# Tuning a minibinder against a methionine sulfoxide reductase

The starting design is a 91-residue helical minibinder that lies against its target, a peptide-methionine (R)-S-oxide reductase from Bacteroidota. Its first helix runs across several target loops, and its second helix adds contacts alongside.

Target sequence: MKKSILALLLVSMIAALGCQPSSGQQLKKFDPKRKMSKAPAEWKKTLTSNQYYIMVESGTEPPYQNAYFNNHEKGVYVSAATGEVLFSSDDKYDSGTGWPSFVKPVDPKKIEIVTDNSDGMVRDEVIERSTGLHLGHVFDDGPQDRGGKRYCMNSGALKFIKK

Starting binder: QERELTRDEIRGQELLAELASQLVPTLRYVEEARAKKKAGEDPSAVRALVRRLAEQFLRFLAAFIARYGENPLFKPTAERMLAIGEGALAQ

Backbone model:
């Protein structure tokens, strides 16, 4: 009994000391199954530091201190990495959260929803399907009369093209 | 005196903002349920949504507290959020 408890405590302590946190930023690596995937070093050549932090390192920009949280202009939001159209102003709404929010993507085949276990939280990550790059998360607290989804996107993963 | 935040503390600030953002729509639905009751309408569907969202928020907050709850940078805000989320759940 005492040896088993000590072994469990030792394994737990070793795991905590030797384990890289599963939490936080997850580096998006090259995936040859994705049409436009690149290694992180190649993304660093074409993305700004902020875009790289968000899209490749899966970082989150500050609320209310990002380009599009209060953008009400008509137009489309393209991937900062590829120029693919991902979201439309027609689907944008004021969530009050400090990030740009959409009820749906323009084309669901351009995005992918994956389970995100980082940070000890189980969330639905939204990635660009062609690259595997991080865009944001999707939640079930959106307008219930418009499908109930809130696609919460980082402005730094997008570029706005005014109509 | 301000000190430099560690990388983990910077992530903690990001997560705290993300948690607060989840609480915003939850509290909006609390107010919607209250408005329905005041108007003589049935609030039960909205209250069920509030309970589901508050339970999810409290699960995420518990994970945050497990990682950051002893850090004085985060402890007071986490305690306030816990009280708010529990209040929403009790609606």
């Amino acid at each position: 009994m005492k040896k088993s408890i000590l072994a469990l405590l030792l394994v737990s302590m070793i795991a905590a000391l030797g384990c890289q946190p599963s939490s936080g930023q997850q580096l998006k690596k090259f995936d040859p199954k994705r049409k436009m995937s690149k290694a992180p070093a190649e993304w660093k050549k074409t993305l700004t530091s902020n875009q790289y932090y968000i899209m490749v390192e899966s970082g989150t920009e500050p609320p209310y201190q990002n380009a599009y949280f209060n953008n009400h202009e008509k137009g489309v939001y393209v991937s900062a990495a590829t120029g693919e159209v991902l979201f439309s102003s027609d689907d944008k709404y004021d969530s009050g959260t400090g990030w740009p929010s959409f009820v749906k993507p323009v084309d669901p085949k351009k995005i992918e929803i994956v389970t995100d276990n980082s940070d000890g939280m189980v969330r639905d990550e939204v990635i660009e399907r062609s690259t595997g790059l991080h865009l944001g998360h999707v939640f079930d607290d959106g307008p219930q009369d418009r499908g109930g989804k809130r696609y919460c996107m980082n402005s730094g993963a997008l570029k706005f093209i005014k109509k | 005196q301000e000190r430099e935040l560690t990388r983990d503390e910077i992530r903690g600030q990001e997560l705290l903002a993300e948690l607060a953002s989840q609480l915003v729509p939850t509290l909006r639905y609390v107010e919607e349920a209250r408005a329905k009751k005041k108007a003589g309408e049935d609030p039960s569907a909205v209250r069920a949504l509030v309970r589901r969202l508050a339970e999810q928020f409290l699960r995420f907050l518990a994970a945050f507290i497990a990682r950051y709850g002893e850090n004085p940078l985060f402890k007071p805000t986490a305690e306030r959020m816990l009280a708010i989320g529990e209040g929403a759940l009790a609606q």

All structures and binding effects here come from computation, not experiment. Each candidate mutates the current lead, initially the starting design, and is compared with it.

## 1. A17L

Binder A17, in the first helix, rests against target P63. Is A17L a predicted gain, a loss or a wash?

A large loss. The candidate has no reliable pose, so its contacts cannot be read. Leucine probably needs more room than this spot offers.

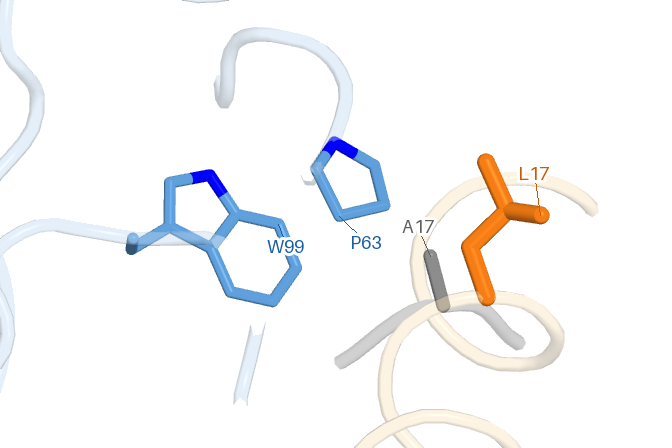
A17L beside target P63 and W99, with the old side chain gray, the new one orange and target residues blue. Only one of the repeated predictions is pictured each time, with dashes for its possible hydrogen bonds; only those that persist from model to model count as bonds in the text.

## 2. P25E

Binder P25, in the first helix, lies against target D141. Is the P25E candidate predicted to bind more tightly or more loosely?

Much more loosely. Glutamate still touches D141, but binder E18 loses its hydrogen bond to target T60, and binder S21 leaves target W99. Placing a carboxylate beside an aspartate is likely costly, as may be losing proline's compact ring.

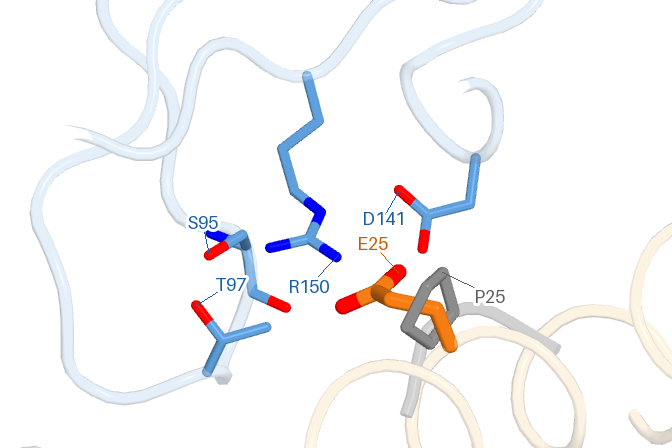
P25E with target S95, T97, D141 and R150.

## 3. L53F

Binder L53 meets target D141 from the second helix. How does L53F affect predicted binding?

It weakens it. The pose shifts, and phenylalanine finds no lasting contact. Binder Q56 reaches target M121 and V122, but binder L15, L49 and F60 each lose a contact. The larger ring may not fit where leucine does.

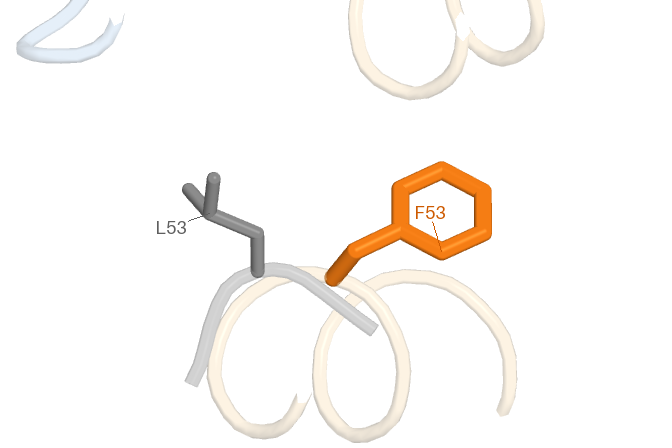
L53F, with no target residue close enough to draw.

## 4. V24I

Binder V24, in the first helix, sits on target G96. Does V24I enhance predicted binding?

Yes, and the candidate becomes the current lead. Isoleucine only grazes target Y64, S95, G96 and T97. Its extra carbon may fill a shallow gap, though such light contacts explain little.

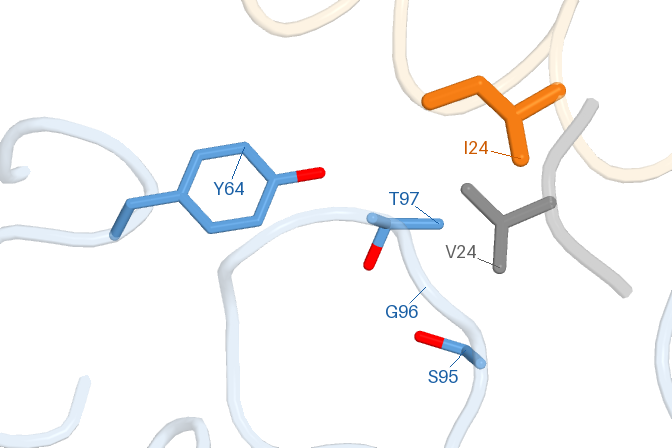
V24I with target Y64, S95, G96 and T97.

## 5. I10R

Binder I10, early in the first helix, has no stable contact with the target. Do the predictions make I10R a gain, a loss or a wash?

A wash, so the current lead stays. Arginine finds no partner either, although binder E14 now leans on target Y53. The position seems to lie outside the working interface.

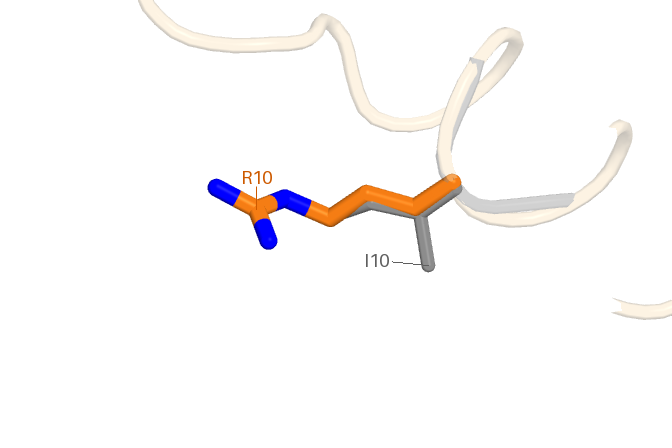
I10R, with no target residue near enough to show.

## 6. Y29F

Binder Y29, in the first helix, hydrogen-bonds to the backbone of target D141 and G142 and lies against D141 and Q144. Is Y29F expected to be a tighter or a looser binder?

Far looser, with no dependable pose. Phenylalanine keeps the ring and lacks only the hydroxyl, which suggests that those backbone hydrogen bonds anchor the helix.

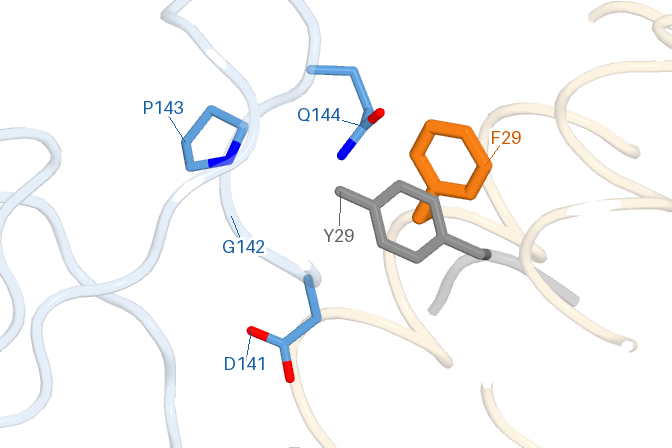
Y29F with target D141, G142, P143 and Q144.

## 7. R11E+R28Y+Y29A

In the first helix, binder R11 forms a salt bridge with target D119, touches Q25 and sits near the like-charged R123. Binder R28 hydrogen-bonds to the backbone of target S95, and binder Y29 holds the D141 loop. What does R11E+R28Y+Y29A do to modelled binding?

It weakens it greatly, and no convincing pose emerges. Losing Y29 could be enough, judging by Y29F, and an acid near D119 may add repulsion. The three effects cannot be separated.

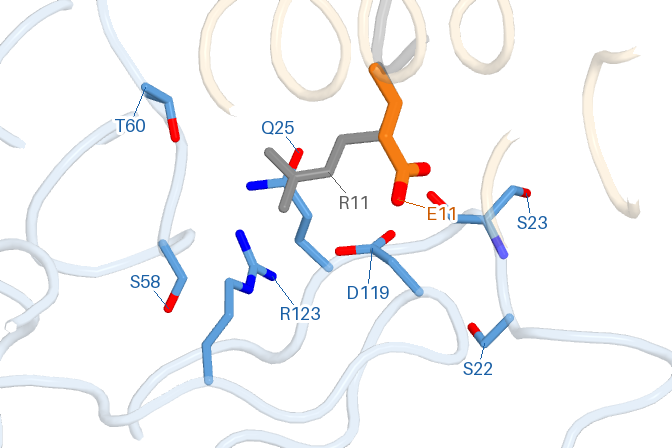
R11E with target Q25, D119 and R123 among its neighbors.

## 8. D8L+R11S+Q56H

Binder D8 makes no regular target contact, binder R11 pairs with target D119, and binder Q56, in the second helix, just brushes target D140. Does D8L+R11S+Q56H improve predicted binding?

No, it reduces it sharply and leaves the pose uncertain. Serine cannot replace the salt bridge, making R11S a plausible cause, but the other mutations may contribute.

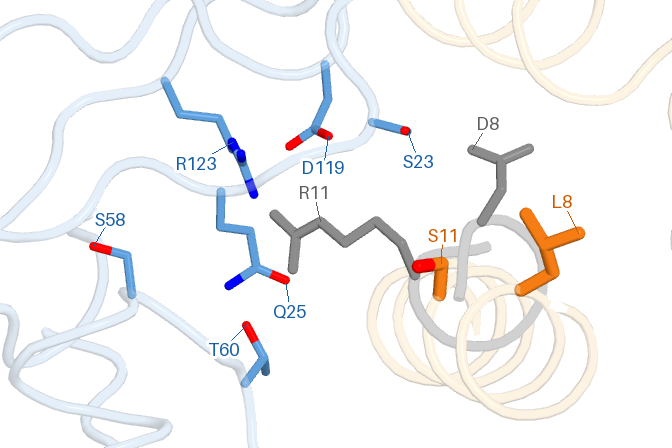
R11S and D8L, with target residues including Q25, D119 and R123.

## 9. D8S+S21T+R67K

Binder D8 has no settled partner. Binder S21 nestles against target T97 and W99, its backbone hydrogen-bonded to target R150, while binder R67 forms a salt bridge from the second helix to target D119. Is D8S+S21T+R67K a computed gain, loss or wash?

A large loss. Serine at 8 stays free and threonine keeps the T97 and W99 contacts, but lysine hardly reaches D119 and binder A17 loses touch with W99. The lost salt bridge and crowding by threonine's methyl group are both possible causes.

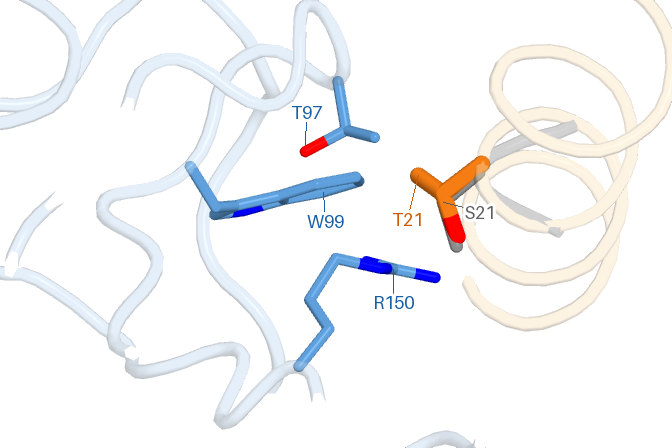
S21T with target T97, W99 and R150.

## 10. R11F+L58K+F60Y

Binder R11 pairs with target D119. In the second helix, binder L58 has no consistent target contact and F60 lies on target M121 and R123. Is R11F+L58K+F60Y predicted to bind more tightly or more loosely than the current lead?

Much more loosely, without a trustworthy pose. The D119 pairing is again removed, though lysine might also disturb the binder's own packing, or the added hydroxyl might not fit.

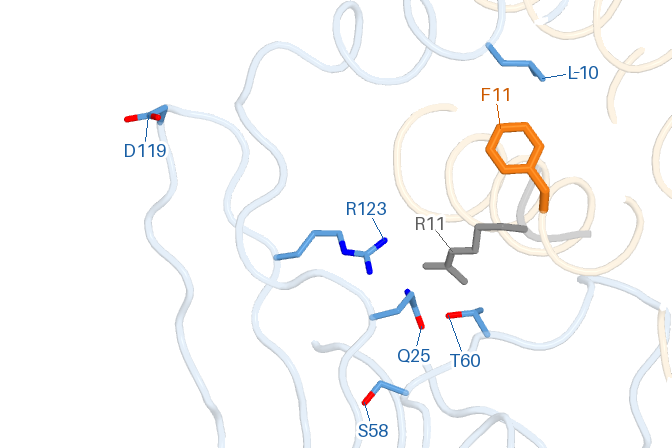
R11F with target Q25, D119 and R123 among the surrounding residues.

## 11. P25Q

In the current lead, binder P25 touches target T97 and D141. How is predicted binding affected by P25Q?

Negatively. Glutamine keeps the D141 contact and hydrogen-bonds to the backbone of target S95, but the pose moves and binder S21 loses its bond to target R150. Since a neutral replacement also suffers, charge alone is unlikely to explain P25E. Proline's shape seems to matter.

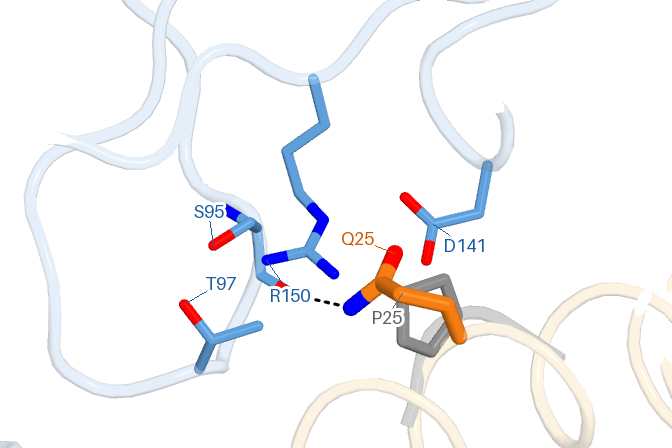
P25Q with target S95, T97, D141 and R150.

## 12. E18Q

Binder E18, midway along the first helix, hydrogen-bonds to target T60 and forms a salt bridge with target R123. Does E18Q strengthen modelled binding?

No, it weakens it greatly, and no reliable pose is found. Glutamine has nearly the same shape but no charge, which points to the pairing with R123 as important.

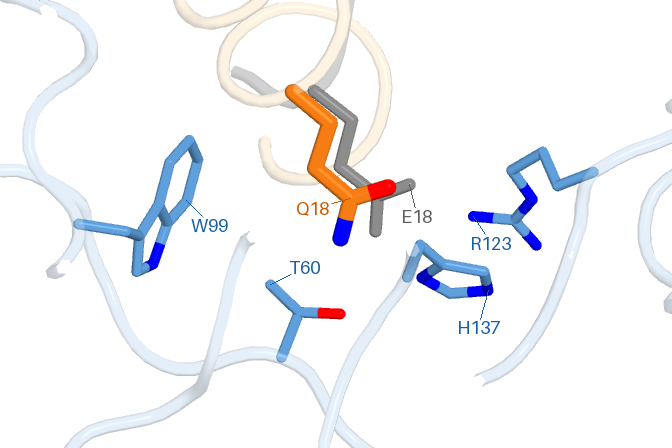
E18Q with target T60, W99, R123 and H137.

## 13. E18D+R28K+F60N

Binder E18 engages target T60 and R123, binder R28 bonds to the backbone of target S95, and binder F60 covers target M121 and R123. Is E18D+R28K+F60N a predicted gain, a loss or a wash?

A gain, and this candidate becomes the current lead. Aspartate gives up T60 but sits against R123 and keeps the salt bridge. Lysine has no lasting contact. Asparagine still touches M121 and adds a hydrogen bond to the backbone of target V122, while binder L19 now reaches M121 too. Shorter side chains may let the helices settle closer, but no single mutation can be credited.

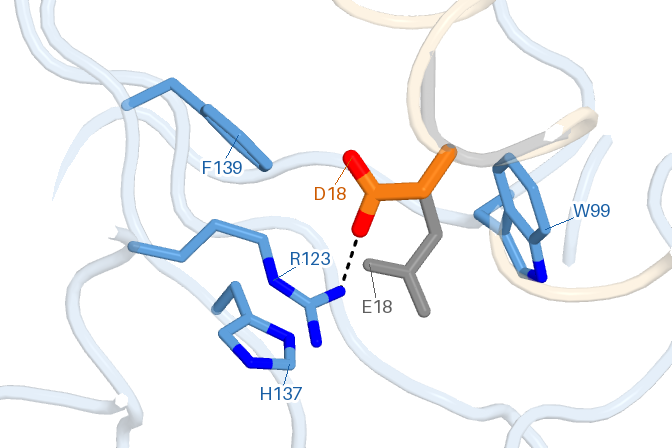
E18D with target W99, R123, H137 and F139.

## 14. I10Q

Binder I10 still has no regular partner on the target. Is the I10Q candidate expected to bind more tightly or more loosely?

Neither: predicted affinity is about the same, and the current lead stays. Glutamine touches target S22 to no evident benefit. Together with I10R, this suggests a tolerant position.

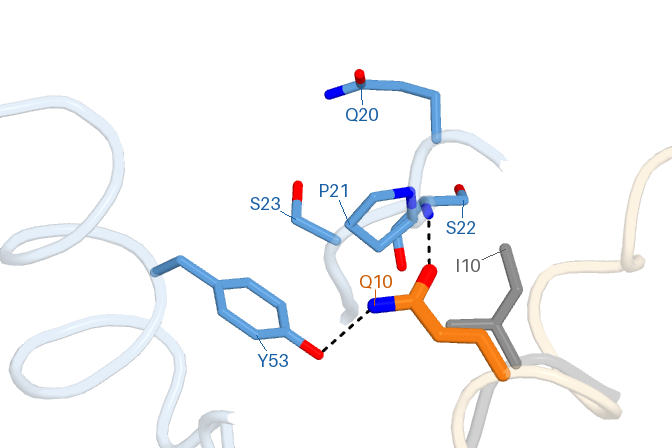
I10Q with target Q20, P21, S22, S23 and Y53.

## 15. L19Y

Binder L19, in the first helix, rests on target M121. How does computed binding respond to L19Y?

It falls steeply. Tyrosine keeps M121, and new contacts appear with the target's N-terminal segment. However, binder A17 loses target P63 and W99, and binder D18 no longer lies snugly against target R123. The bulky ring probably pries the helix from its seat.

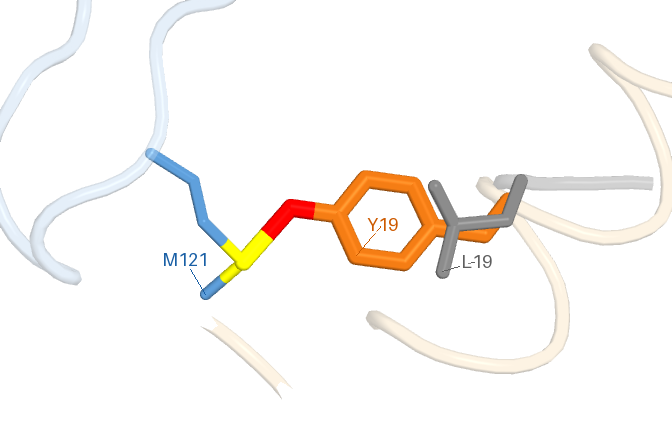
L19Y with target M121.

## 16. R11E+E14R+L15I

Along the first helix, binder R11 pairs with target D119, binder E14 hydrogen-bonds to target Y53 and touches T60, and binder L15 lies on target D119 and M121. Does R11E+E14R+L15I enhance predicted binding?

No, it reduces it greatly. The new glutamate pairs with target R123 instead of D119, the new arginine sits near R123's like charge without bonding to Y53, and isoleucine keeps leucine's contacts. Farther along, binder A17 loses target P63, and binder Y29 no longer lies against target D141 and Q144. The charge swap is the likeliest cause, though it is not tested alone.

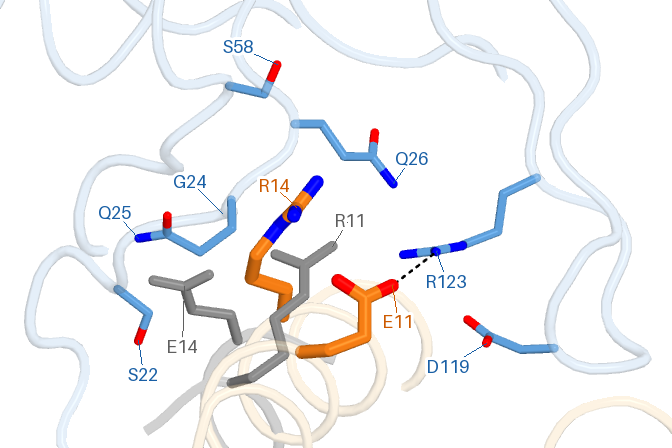
E14R and R11E, with target residues including Q25, D119 and R123.

## What this target wants

The best design is candidate 13, which carries E18D+V24I+R28K+F60N. Its modelled interface is confident, and it is predicted to bind far better than the starting design.

Final binder: QERELTRDEIRGQELLADLASQLIPTLKYVEEARAKKKAGEDPSAVRALVRRLAEQFLRNLAAFIARYGENPLFKPTAERMLAIGEGALAQ

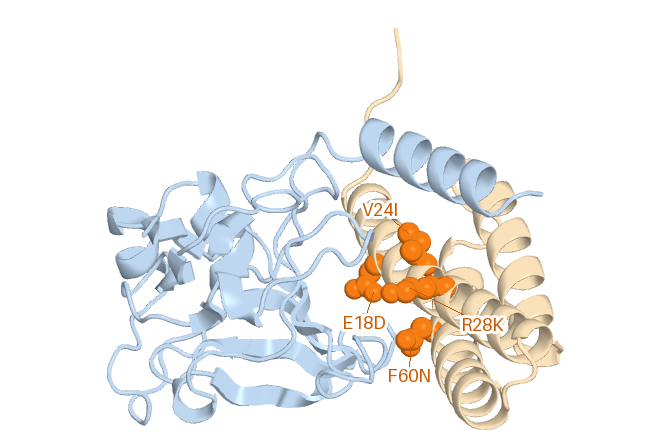
The final complex, with the target pale blue, the binder pale orange and side chains that differ from the start as orange spheres.

The predictions favor an acid at binder position 18 facing target R123, and tyrosine at 29 to bond with the backbone of target D141 and G142. They also favor keeping binder R11 and R67 beside target D119, and binder E14 beside target Y53, although these are changed only in combinations.

Where the first helix crosses target P63, T97 and W99, compact residues fare best: binder A17, P25 and, less certainly, S21. Isoleucine improves on valine at 24. Leucines suit binder position 19, on target M121, and 53, on target D141. Asparagine at 60 offers a bond to the target's V122 backbone, though its own contribution is unknown, and position 10 tolerates both substitutions tried.

The predictions argue against added bulk at binder positions 17, 19 and 53, long polar side chains at 25, neutralizing 18 and removing the hydroxyl at 29. New contacts elsewhere do not appear to make up for disturbing this central set.